# Substitutions in a minibinder against a bacterial thioesterase

The binder covers an exposed strand edge on a bacterial thioesterase, together with the neighbouring helix and a patch of strands nearer the C-terminus. It is a 91-residue minibinder. All structures and outcomes here are computed by structure prediction, and none is measured.

Target sequence: MTSPNPSDATSTALGPITYRGTVYPWQCDHVGHMNVMWYVGKFDEATWQFFNLLGLTPAYLREHQRGMAAVDQHLSYLRELHPGDLVTVRSELLELKEKSVRFVHEMRADGDGGLVARCTLKAVHLDTTLRSSCAFPPELAQKARDLSGWPREG

Starting binder sequence: DDDDDFFDPESFSVRHEFEGLPGMEDVEAADIVLEDWEPLSDDTVRLYVTITATYKDGSTREREAPLEMSAEDINLNSITRKFARLLEQLR

At the start, binder residues 13–19 pair with the backbone of target V71–Y77. The binder's helix lies over target V36–F51, and its acidic N-terminal loop reaches toward target E98 and L126. Each step modifies the working design, the best one so far.

## 1. D2→E + D4→E + E17→R

Bearing D2→E + D4→E + E17→R, the binder is predicted to bind less strongly. In its N-terminal loop, position 2 leaves the like-charged target E98, while E4 turns a glancing contact into packing against target K97 and K99 and hydrogen bonds to E98 and S133.

On the binder's pairing strand, R17 loses glutamate's hydrogen bond and packing with target H74. Its backbone partners change from target L75 and Y77 to Q73 and L75, and the pose shifts. Disturbed pairing may outweigh the loop's gains, though the substitutions cannot be separated. None is kept.

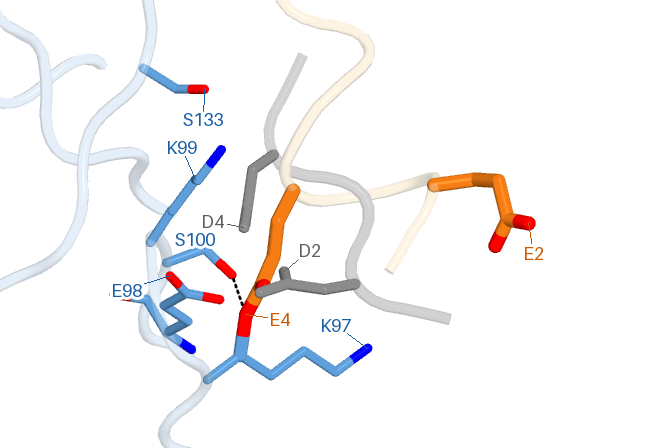
Binder D4→E and D2→E near target K97, E98, K99 and S133, with old side chains gray, new ones orange and target residues blue. Dashes in these pictures mark polar contacts in a single prediction; the text goes by what most predictions agree on, which may be fewer bonds.

## 2. S13→T + L21→M + L76→A

The S13→T + L21→M + L76→A variant shows essentially unchanged predicted binding. Binder T13 keeps its backbone pairing with target Q73 but loses V71. In the loop after the strand, M21 retains leucine's contacts with target Y39, Y77 and E80 and adds R79.

In the binder's helix, A76 still touches target A70 but is too short for T47, F51 and L121. That lost packing either matters little here or is offset by another change. The working design stays as it is.

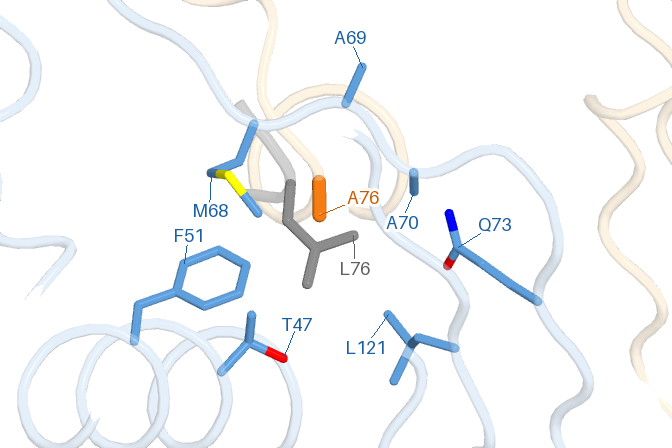
Binder L76→A with target T47, F51, A70 and L121.

## 3. F6→I + F18→Y + A71→L

The modelled interaction between the target and the F6→I + F18→Y + A71→L variant benefits. All are binder loop positions. Phenylalanine 6 rests on target L126, whereas the branched isoleucine fits against both V124 and L126. Y18 preserves the aromatic contact with target Y77, and L71 reaches target R131, where alanine has no steady partner.

Binder S13 and E17 gain hydrogen bonds to target D72 and S76 respectively, and binder I74 settles on target A69, although the binder's helix gives up some packing. Broader nonpolar coverage plausibly helps, but no single substitution can take the credit. All three enter the working design.

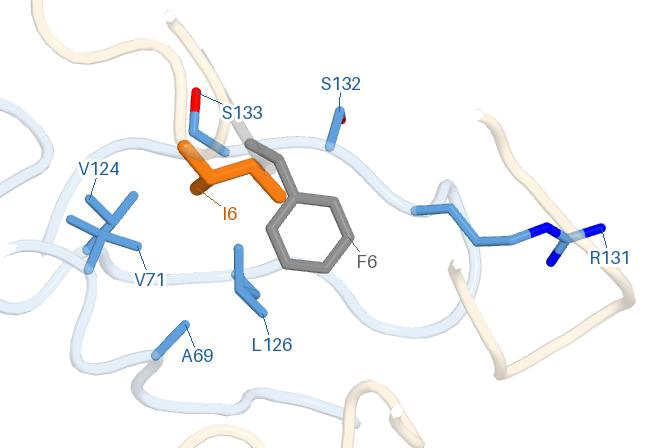
Binder F6→I beside target V124 and L126.

## 4. E17→F

For the E17→F variant, we'd expect weaker binding than the working design's. Phenylalanine keeps this strand position's backbone pairing and its packing on target H74, but cannot replace glutamate's hydrogen bonds to target H74 and S76. Binder E19 also loses its backbone bond to target Y77.

This part of the target appears to prefer a hydrogen-bond acceptor, which would also fit the arginine result in step 1. E17 is retained.

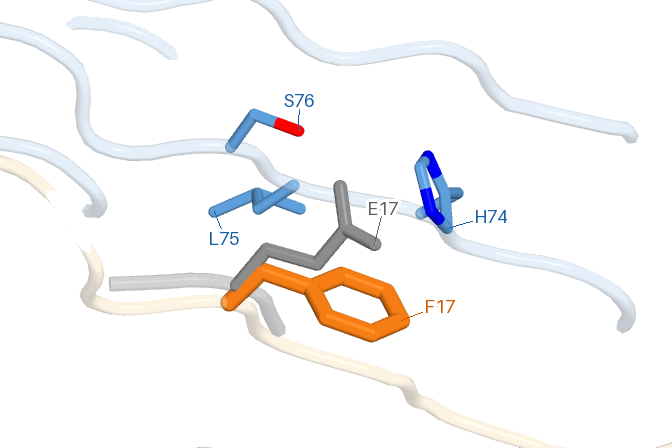
Binder E17→F opposite target H74, L75 and S76.

## 5. R63→K

When you put R63→K into the binder, predicted affinity rises. The position lies on the binder's fourth strand, and neither arginine nor lysine makes steady contact with the target. Both are positively charged, and the contacts do not explain the gain. K63 is carried forward.

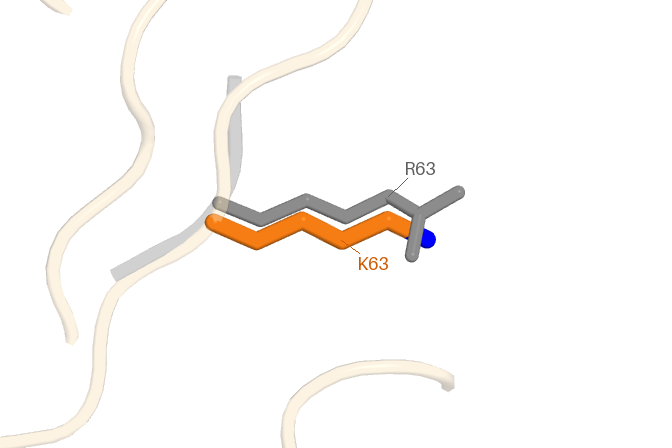
Binder R63→K, with no target residue near enough to be drawn.

## 6. D3→Y + H16→F + N77→T

With D3→Y + H16→F + N77→T, the binder is predicted to bind much less strongly. Binder D3 forms a salt bridge with target K99; tyrosine abandons it and lies against target L126, R131 and S132. On the pairing strand, F16 packs on target L75 and Y77 as histidine does, but cannot hydrogen-bond to Y77. In the helix, T77 hydrogen-bonds to target D44, where asparagine only packs.

The lost polar interactions at binder positions 3 and 16 are plausible causes, though neither is isolated. The variant is dropped.

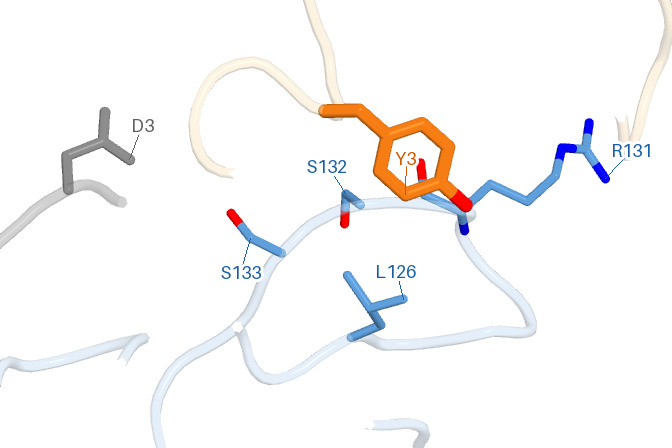
Binder D3→Y near target L126, R131 and S132, with the old binder laid onto the new pose.

## 7. I6→L + E17→L + L21→H

The I6→L + E17→L + L21→H variant shows far poorer predicted binding. It has no reliable placement on the target, so its contacts cannot be read.

Leucine at binder position 17 cannot supply the hydrogen bonds to target H74 and S76, echoing step 4. The other substitutions reshape the side chain facing target V124 and L126 and put a more polar one against target Y39 and Y77. Any of these could contribute, and none is kept.

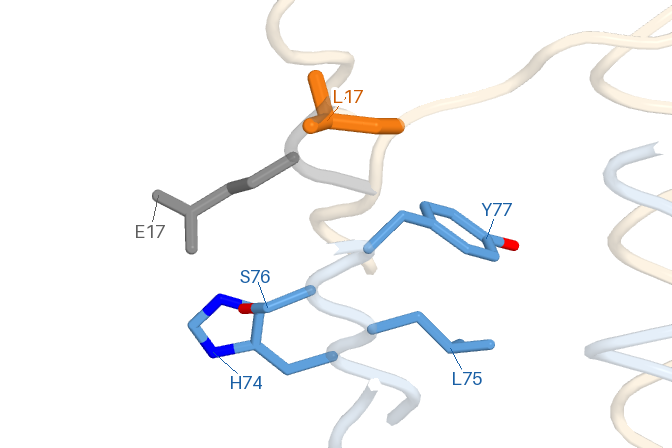
Binder E17→L near target H74 and S76, with the variant laid onto the earlier design's pose.

## 8. F12→L

The predicted interaction between the target and the F12→L variant suffers. Both side chains, at the start of the binder's pairing strand, pack on target V71. Binder D3 and Y18 even gain contacts with target K97 and V36 respectively.

The contacts therefore offer no clear explanation. The larger, flat ring may cover V71 better or support the binder's own strand. F12 stays.

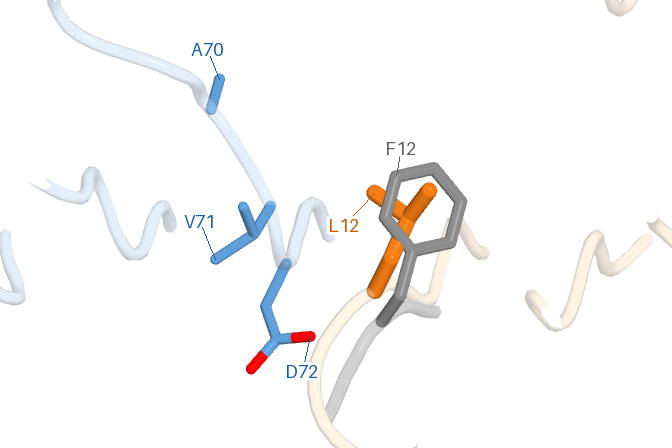
Binder F12→L beside target A70, V71 and D72.

## 9. L21→M

For L21→M alone, we'd expect binding on par with the working design's. Methionine lies against target Y39 and Y77 just as leucine does. Elsewhere, binder D1 approaches the like-charged target E98, and binder L76 loses contact with target Q73.

The tyrosine rings seem to accept either medium-sized nonpolar side chain, consistent with step 2. The working design keeps leucine.

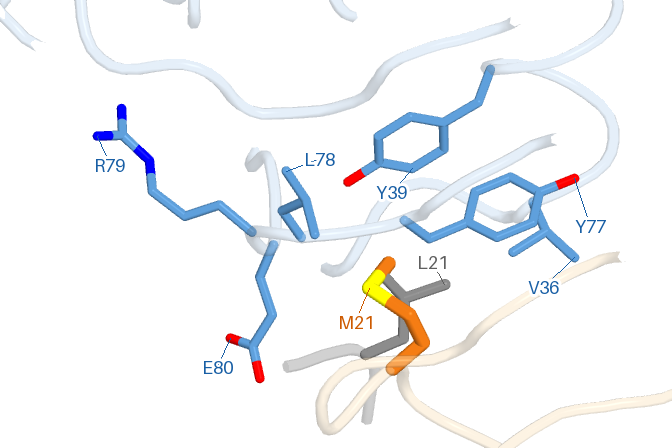
Binder L21→M against target Y39 and Y77.

## 10. N77→D

Putting N77→D into the binder lowers predicted affinity. This helix position packs against target D44 before and after. Aspartate is nearly the same shape as asparagine but brings a negative charge next to another, so repulsion is the likely cost.

Binder L76 also loses its packing on target L121, while binder L21 gains target E80. N77 is retained.

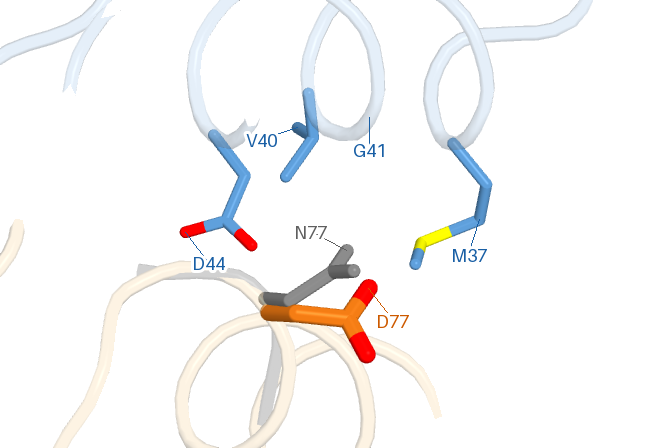
Binder N77→D near target V40, G41 and D44.

## 11. I6→V + P22→K + T80→A

Bearing I6→V + P22→K + T80→A, the binder is predicted to bind more strongly. Binder V6 keeps target V124 and L126 and adds A69, suggesting that a compact branched side chain sits well here. Binder K22 still packs on target H33 and now makes a backbone hydrogen bond to target E80, where proline only packs. In the helix, A80 keeps threonine's contacts with target M37 and V40 without bringing a hydroxyl to that nonpolar surface.

Binder Y18 and L21 gain packing on target V36 and E80 respectively, while binder E19 loses its backbone bond to target Y77. The benefit belongs to the set, and all three join the working design.

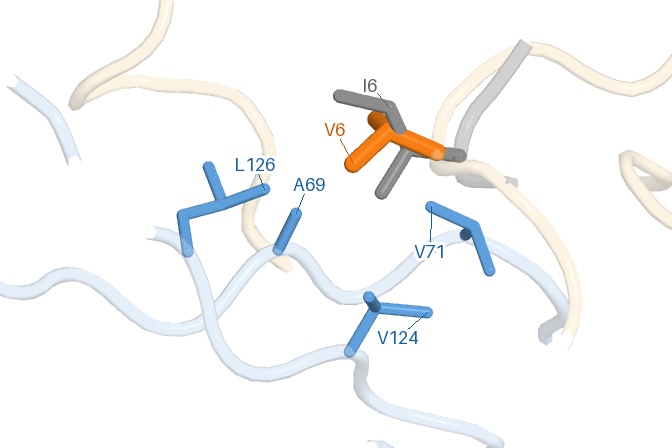
Binder I6→V with target A69, V124 and L126.

## 12. V6→A + I79→E + R81→H

The V6→A + I79→E + R81→H variant shows about the same predicted binding. Binder A6 retains target V124 but loses A69 and L126. In the helix, I79 only grazes target A70 and Q73, and E79 has no steady partner. H81 packs on target V36 and M37, whereas arginine merely brushes M37.

Binder D4 gains a hydrogen bond to target S100, while those to target D72 and S76 disappear. Gains and losses may cancel, and the variant is not adopted.

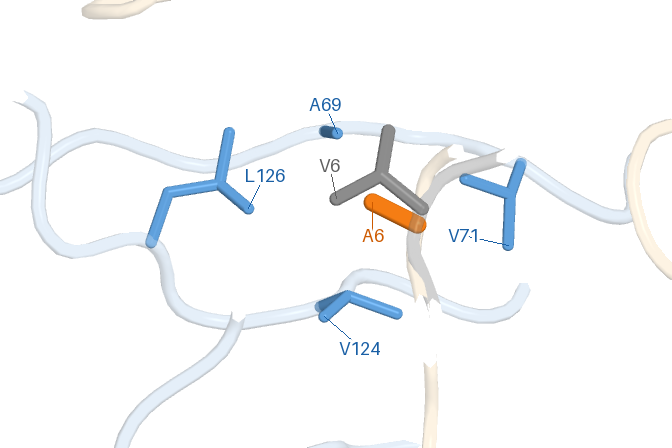
Binder V6→A near target A69, V124 and L126.

## 13. R15→N + N75→I + L76→F

The modelled interaction between the target and the R15→N + N75→I + L76→F variant suffers badly. Binder N15 preserves the strand pairing and adds a hydrogen bond to target H74. Just before the helix, I75 packs on target G67 and M68, where asparagine only skims A70 and Q73.

Binder L76 nests among target V40, F43, D44, Q73, C119 and L121, but F76 leaves them all for W48. Binder I74, N77 and A80 also lose contacts. The ring may be too bulky for the pocket and displace the helix, which would fit the tolerance of the smaller alanine in step 2. I75 could also contribute. None is kept.

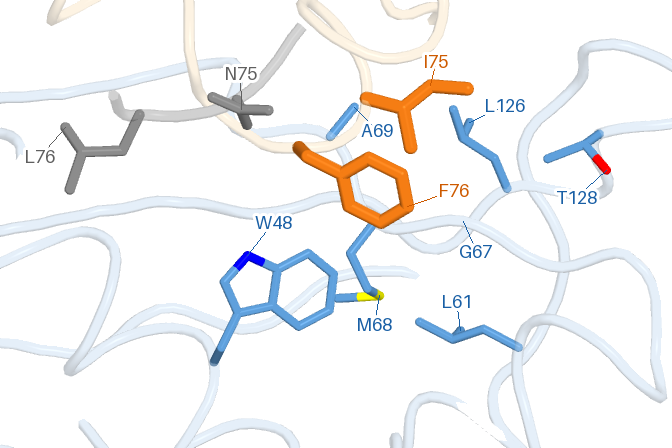
Binder L76→F and N75→I near target W48, G67 and M68, with the old binder laid onto the new pose.

## 14. N77→T

For the N77→T variant, we'd expect binding similar to the working design's. Threonine replaces asparagine's packing on target D44 with hydrogen bonding, while binder L76 loses target V40 and binder V6 gains target S132.

Either neutral polar residue seems acceptable here. This suggests that the large drop in step 6 comes mainly from its other substitutions, although the background differs. N77 stays.

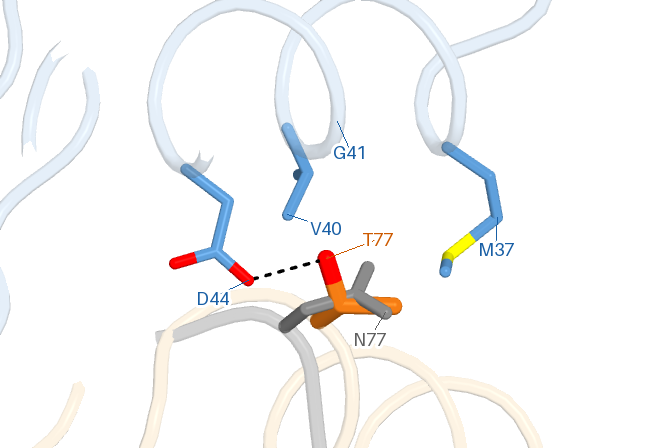
Binder N77→T beside target V40 and D44.

## 15. D3→E + F12→S + N77→K

When you put D3→E + F12→S + N77→K into the binder, predicted affinity falls sharply. No dependable pose emerges, so only the original contacts can guide interpretation.

Binder D3 packs on target K97 and K99 and hydrogen-bonds to the K99 backbone and to S100, an arrangement the longer glutamate may not fit. S12 removes the ring over target V71, as leucine does in step 8. K77 could complement target D44 in charge but may be too long. The cause is unresolved, and the variant is dropped.

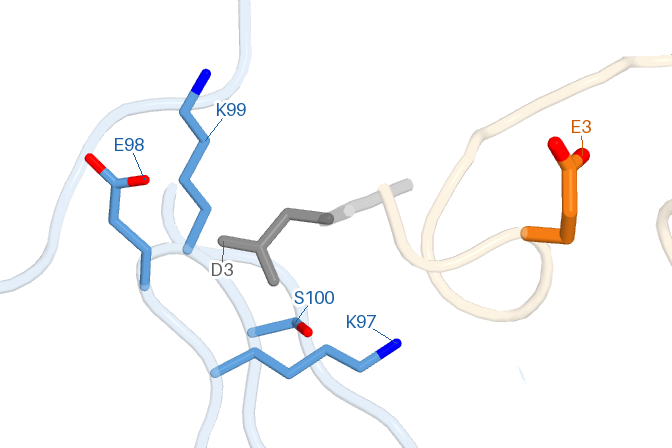
Binder D3→E near target K97, K99 and S100, with the variant laid onto the earlier design's pose.

## The best design

The best design comes from step 11 and carries F6→V + F18→Y + P22→K + R63→K + A71→L + T80→A. Its interface is confidently modelled, and its predicted binding is far stronger than the starting binder's.

Final binder sequence: DDDDDVFDPESFSVRHEYEGLKGMEDVEAADIVLEDWEPLSDDTVRLYVTITATYKDGSTREKEAPLEMSLEDINLNSIARKFARLLEQLR

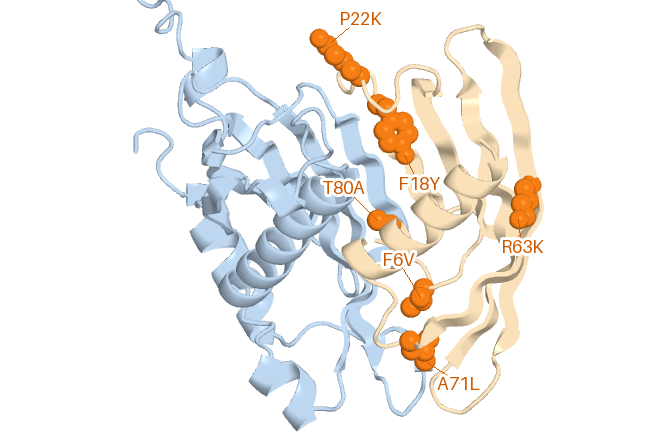
The whole final complex, with the target pale blue, the binder pale orange and side chains that differ from the start shown as orange spheres.

## What this target wants from a binder

The predictions favor a binder strand paired along target V71–Y77. Single substitutions support an aromatic ring at binder position 12, over target V71, and glutamate at 17, accepting hydrogen bonds from target H74 and S76. Binder position 21 takes leucine or methionine against target Y39 and Y77. Position 77 suits a neutral polar residue beside target D44.

Combined substitutions give more tentative support to a small branched residue at binder position 6, against target A69, V124 and L126, and to keeping binder D3 and H16 for their polar contacts. They also favor the set of binder Y18, K22, L71 and A80, which meet target Y77, E80, R131 and V40 respectively. Leucine at binder position 76 fills the pocket around target F43 and L121, although alanine may suffice.

The predictions argue against a nonpolar residue at binder position 17, a smaller side chain at 12, a negative charge at 77 and, less certainly, a bulky ring at 76.